The target is a BLUF domain-containing protein from Rhodospirillales.

Here is its sequence: MFKFILYISKVSEQCDDRQMTNILVTSRSNNARNAVTGMLVRSDSAFLQYIEGSEETIDKLFWTIERDKRHHSVKTITDGLIEDRVFFDWEMGFANEANLQPLQWKWQLDKISMFSLADNASDCLDFVKAFLATPDLAHNLPAT

And here is the starting minibinder: MKREDFTLLLTGLAFQKGRDILKVLFKHKNGKQYLYAFELKPGEPVTEELIEEVFDMGVEAANQ

All the structures and outcomes that follow come from computation, not from experiment.

Round one makes T11P/K17L/D20E/L35V in the starting design, our first reference. Predicted target engagement is greatly reduced, and the binder cannot be placed reliably. Binder T11 and L35 normally form backbone hydrogen bonds with target R42 and Q101, respectively. Proline lacks an amide hydrogen and fits strands poorly, so T11P is a natural suspect, though four changes share the blame. The reference stays.

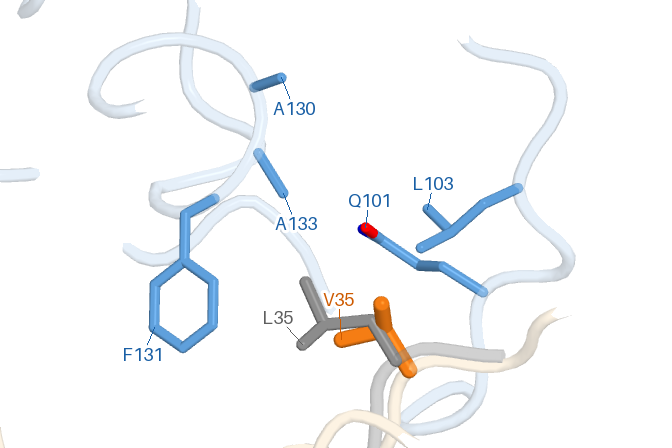
L35V laid onto the earlier pose, with the old side chain gray, the new one orange, and target residues, including Q101, L103 and F131, blue. Only one of the repeated predictions is pictured each time, with dashes for its possible hydrogen bonds; the text counts only contacts that most of the models share.

Round two tries L25M, which is computed to be affinity-enhancing. In the binder's second strand, leucine touches target L103, W105, L109 and F131. Methionine keeps L103 and F131 and trades the others for F127, while binder G31 and Q33 pick up target Q108. A flexible hydrophobic chain may settle more comfortably into this patch. This design becomes the reference.

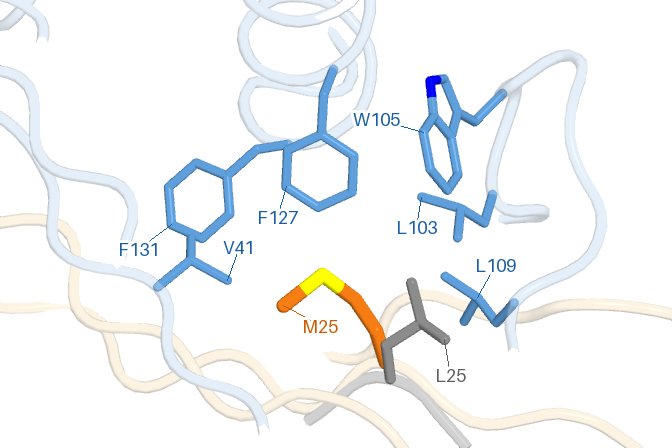
L25M among target L103, W105, L109, F127 and F131.

In round three, the Q33E variant is expected to bind more weakly than the reference. Binder Q33, in the third strand, hydrogen-bonds to the target backbone at W107 and L109. Glutamate loses the W107 bond and brings a negative charge close to target D110. The site seems to prefer a neutral hydrogen-bond donor, so glutamine stays.

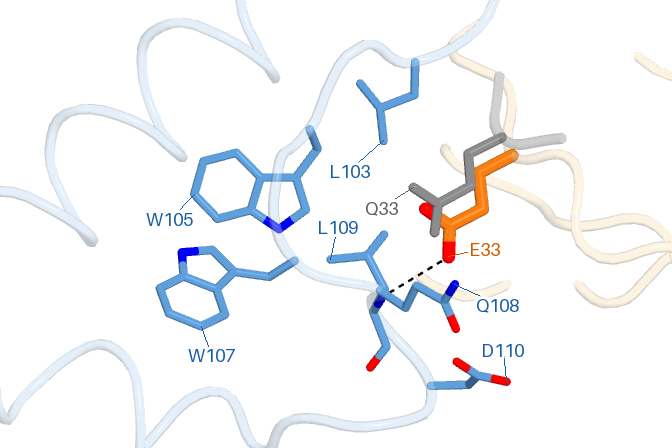
Q33E beside target L103, W107, Q108, L109 and D110.

Round four brings G12A/F38Y. Should these changes be adopted, the target is predicted to be held more weakly. Binder G12, in the first strand, only grazes the target, whereas alanine presses against its V41 and F131. Elsewhere, hydrogen bonds to target Q108 and L109 disappear. Binder position 38 makes no lasting contact either way, which points tentatively to the alanine. Neither change is kept.

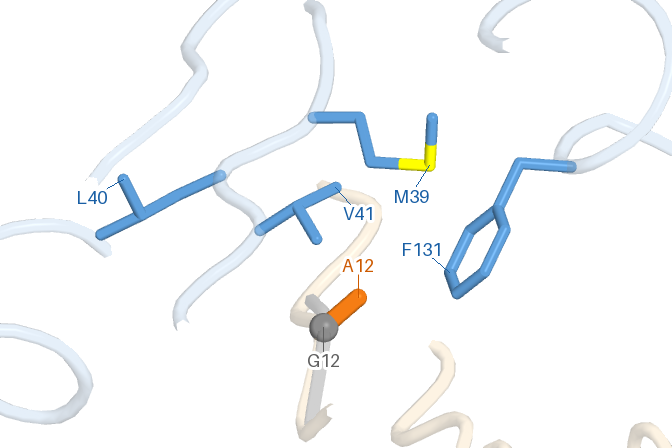
G12A facing target M39, L40, V41 and F131.

After round five's K17Y/Q33M/L40D/K41I, modelled affinity is sharply reduced, with no dependable binding arrangement. Methionine cannot reproduce the side-chain hydrogen bonds of binder Q33, and aspartate replaces a leucine resting against target R28. Either could matter, but we cannot separate the four changes, and all are dropped.

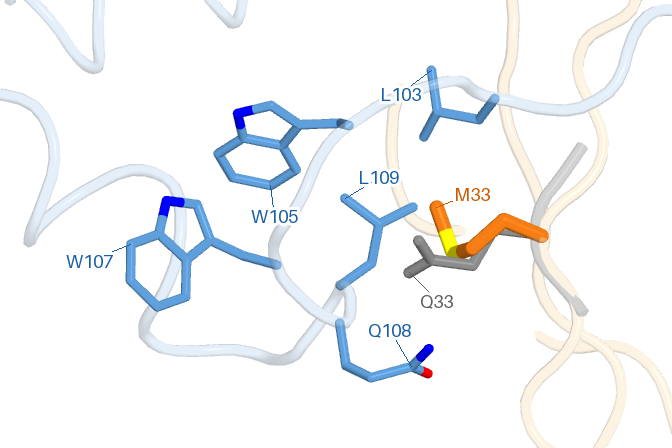
Q33M laid onto the earlier pose, near target L103, W107, Q108 and L109.

Once L9W/A37E is made in round six, the predicted interaction is badly undermined. The tryptophan reaches beyond target L109 to I112 and F127, but binder L10 loses target L109 and binder Q33 loses its bond to target W107. Glutamate keeps the backbone pairing with target N99 while giving up alanine's contact with F94. Bulk may be displacing useful neighbours, or the charge may be poorly accommodated. The reference stands.

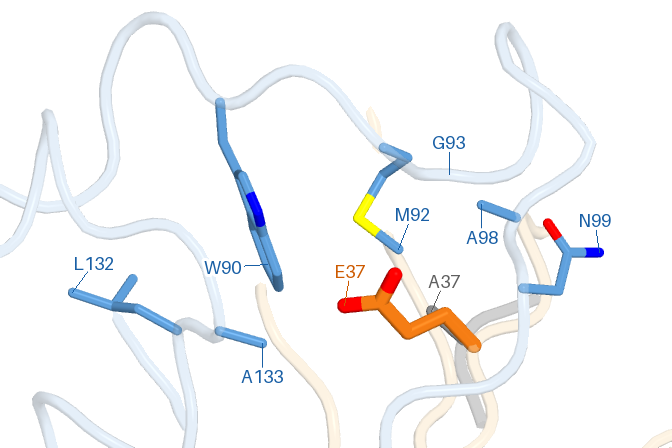
A37E near target W90, M92, A98, N99 and L132.

Round seven tests G12A alone, and predicted engagement falls below the reference. Alanine adds packing against target M39, V41 and F131, yet binder G31 and A37 each lose a hydrogen bond, to target Q108 and N99 respectively. So this change is unfavorable even without F38Y, perhaps because one methyl group alters how the whole sheet sits. We keep glycine.

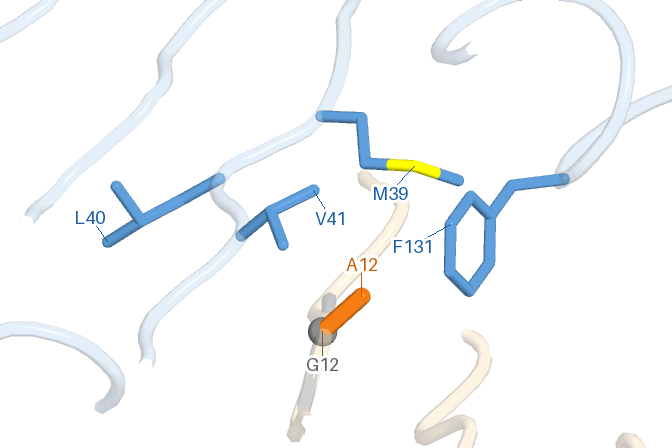
G12A with target M39, L40, V41 and F131 around it.

Round eight's A14V/F15Y/F38Y/K41E comes out as affinity-enhancing in the calculation. In the first strand, binder position 14 switches from target F131 to F87. Y15 retains phenylalanine's contacts, including backbone pairing with target G38, and adds S27. Binder Y38 still has no steady partner, and E41 keeps a backbone bond to target R28. Improved packing along the strand is plausible, though no change is isolated. All four enter the reference.

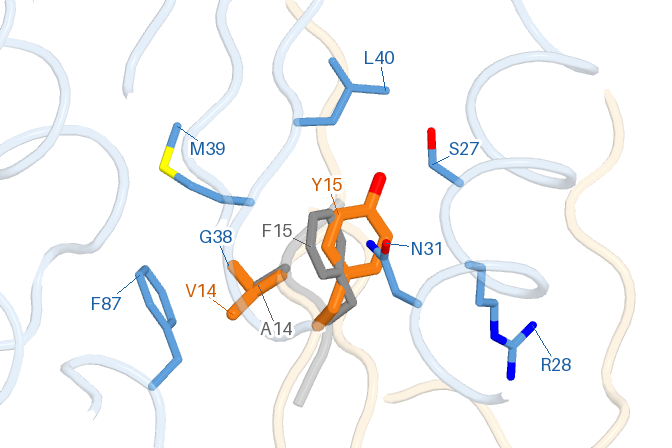
F15Y and A14V beside target S27, N31, G38, M39 and F87.

In round nine, the L10E/V14I variant is expected to bind far more weakly than this new reference, and no convincing complex emerges. Binder L10 occupies a largely hydrophobic pocket formed by target V41, S43, L109, M114 and F127. Burying a carboxylate there is probably more disruptive than adding one carbon beside target F87. The pair is discarded.

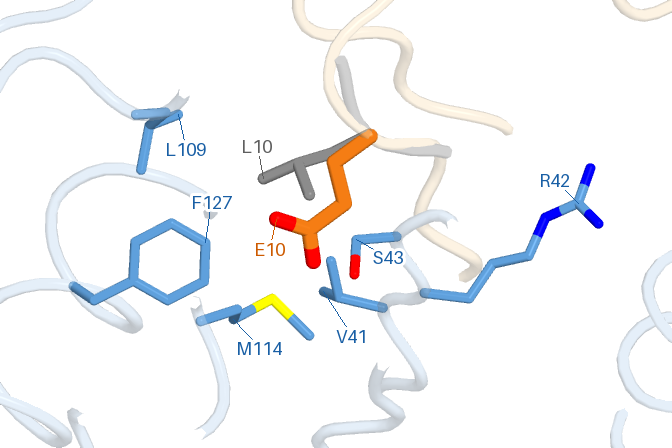
L10E laid onto the earlier pose, among target V41, S43, L109, M114 and F127.

Round ten gives us L10A/L13P. With these adopted, the modelled hold on the target would be much weaker. There is no trustworthy structure to inspect, so we reason from the old contacts. Alanine would leave that same pocket underfilled, while proline would likely disturb binder L13's backbone pairing with target L40 and its packing against L24. Both leucines stay.

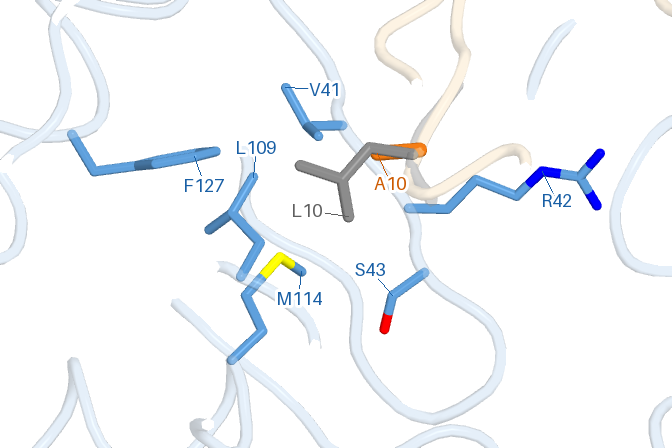
L10A laid onto the earlier pose, among target V41, L109, M114 and F127.

Computed affinity after round eleven's K23R/F26D/Y36F/I51W is greatly reduced, and the binder's placement becomes uncertain. In the reference, binder K23 forms a salt bridge with target E97 and bonds to the backbone of F131 and L132. Binder F26 and Y36 both lie against target L100, and I51, in the helix, only brushes the target. Putting aspartate against a leucine looks costly, but the cause is unresolved. Nothing carries forward.

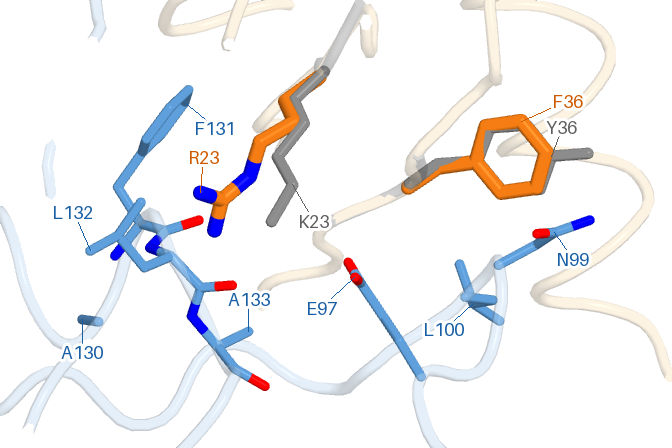
K23R and Y36F laid onto the earlier pose, near target E97, N99, L100, F131 and L132.

Once round twelve makes G12D/L13P, the predicted interaction is severely undermined, again without a credible complex. Aspartate brings size and charge to a spot beside target V41 and F131 where even alanine is unfavorable. Proline again threatens the pairing with target L40. Either might be enough, and the reference is unchanged.

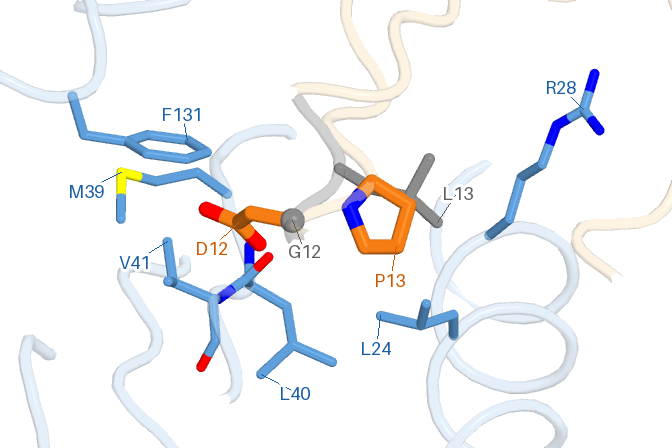
L13P and G12D laid onto the earlier pose, facing target L24, L40, V41 and F131.

Round thirteen returns to G12A, now in the round-eight design, and modelled engagement is reduced. Alanine again meets target V41 and F131. This time the losses are binder Q16's bond to target W90, I21's contact with target F94, and K23's bond to target L132. A local gain keeps coming with losses elsewhere, suggesting that glycine lets the surrounding interface sit properly. Glycine remains.

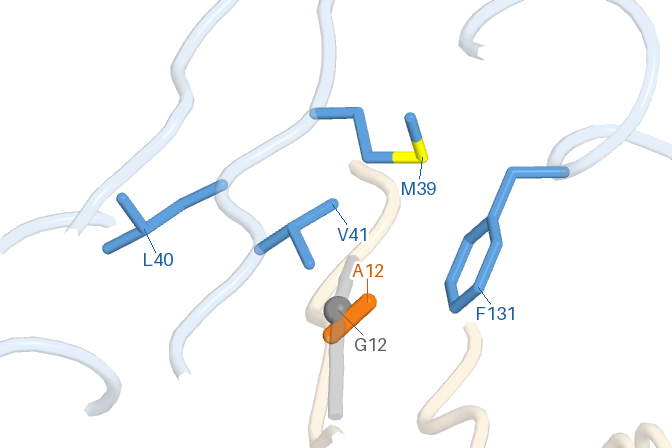
G12A next to target M39, L40, V41 and F131.

Round fourteen's V14I/Q16G is predicted to be affinity-enhancing. Where valine touches only target F87, isoleucine reaches M39, F87, W90 and L132. In the adjoining loop, glycine gives up glutamine's bond to target W90 and makes a backbone bond to N31, while binder K17 gains backbone pairing with target F88. Fuller packing and a more adaptable loop may outweigh the losses, which include binder L35's pairing with target Q101. Both changes join the reference. This also makes L10E the likelier culprit in round nine.

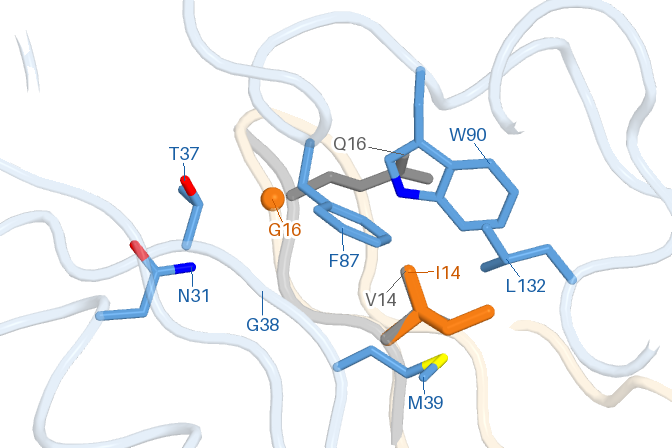
V14I and Q16G among target N31, M39, F87, W90 and L132.

In round fifteen, the T11R/E44Q variant is expected to show much weaker binding than the reference. Binder T11 pairs with target R42, and the backbone of binder E44 bonds to target R28. Neither replacement keeps a steady contact, the binder shifts, and its L13 and I14 lose packing. Placing one arginine beside another may cause repulsion, although E44Q cannot be cleared. We keep neither.

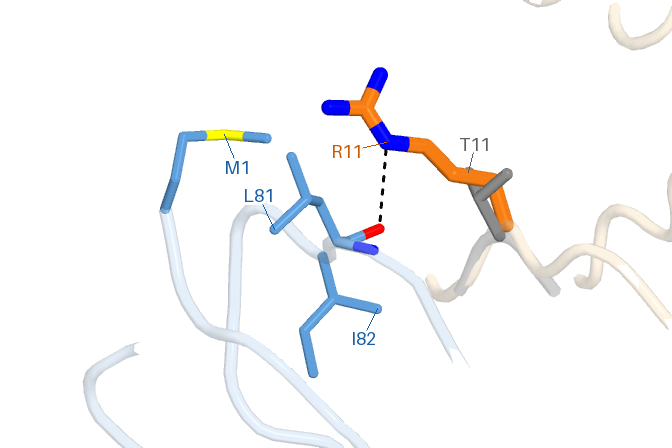
T11R, with the old binder laid onto the new pose, near target M1, L81 and I82.

Round sixteen makes L13Y/Y15V/G16S/Y34F. Should these be adopted, the target is predicted to be held far more weakly. Binder positions 13 and 15 retain their backbone pairing, and Y13 even reaches target M20. But V15 loses the ring's broad packing and its hydrogen bond to target Q49, S16 loses the bond to target N31, and F34 leaves target L100, Q101 and P102. The binder shifts, so backbone pairing alone appears insufficient to hold it in place. The reference stays.

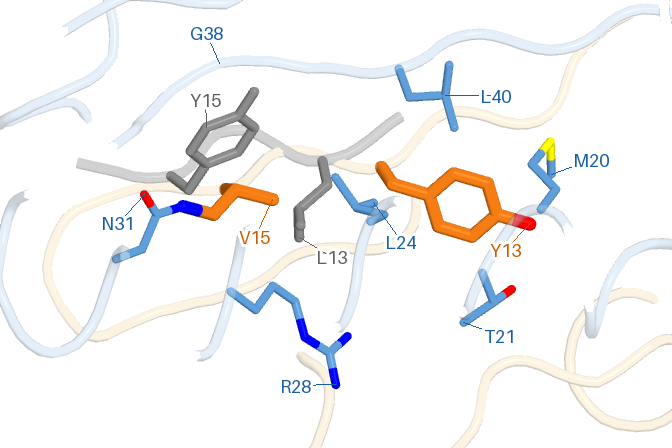
Y15V and L13Y beside target M20, L24, N31, G38 and L40.

After K23R/K27L/L40R/E48R in round seventeen, predicted affinity is steeply reduced, and no reliable pose is found. Leucine cannot maintain binder K27's salt bridge to target D110. The change at binder position 40 puts a positive charge near target R28, and the other two may disturb hydrogen bonds to the target backbone at F131, L132 and R18. We cannot tell which matters most, and none is retained.

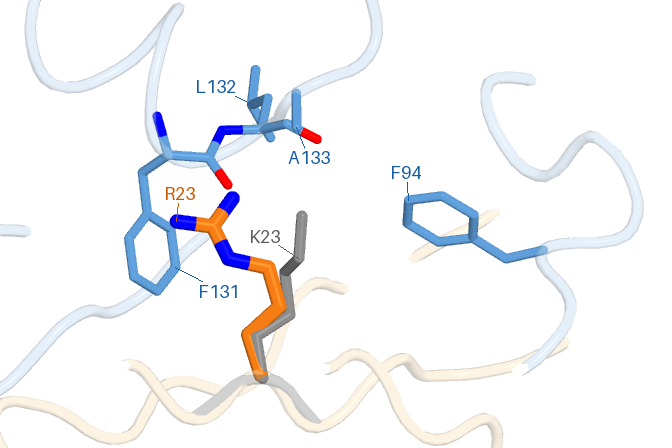
K23R laid onto the earlier pose, near target F94, F131, L132 and A133.

The best design overall is therefore the one from round fourteen, carrying A14I/F15Y/Q16G/L25M/F38Y/K41E. It is predicted to bind far better than the start, and its interface is modelled with confidence.

Here is its sequence: MKREDFTLLLTGLIYGKGRDILKVMFKHKNGKQYLYAYELEPGEPVTEELIEEVFDMGVEAANQ

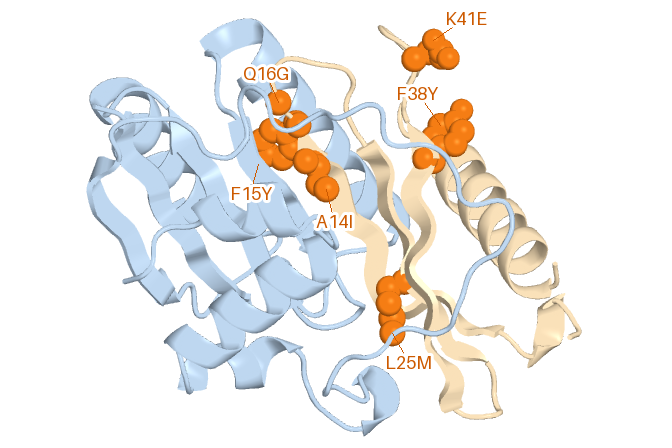
The whole final complex, with the target pale blue, the binder pale orange, and side chains that differ from the start as orange spheres.

So what does this target want? The predictions favor a first strand that pairs through binder positions 11, 13 and 15 with target R42, L40 and G38. Along it, they favor leucine at 10 for the hydrophobic pocket, threonine at 11, glycine at 12 and leucine at 13. A larger branched hydrophobe at 14, an aromatic ring at 15 and glycine at 16 complete the pattern, although these were only ever changed in combination.

On the other strands, the predictions favor methionine at binder position 25 and neutral glutamine at 33, each supported by a single-change comparison. The best design also keeps lysines at 23 and 27, for the target backbone and D110 respectively, and tyrosines at 34 and 36 against target L100.

They argue most directly against alanine at binder position 12 and a negative charge at 33. With less certainty, because those changes came in groups, they argue against proline in the pairing strand, charge in hydrophobic sites, and arginine beside target R28 or R42. And an added contact seems to help only when the rest of the interface can accommodate it.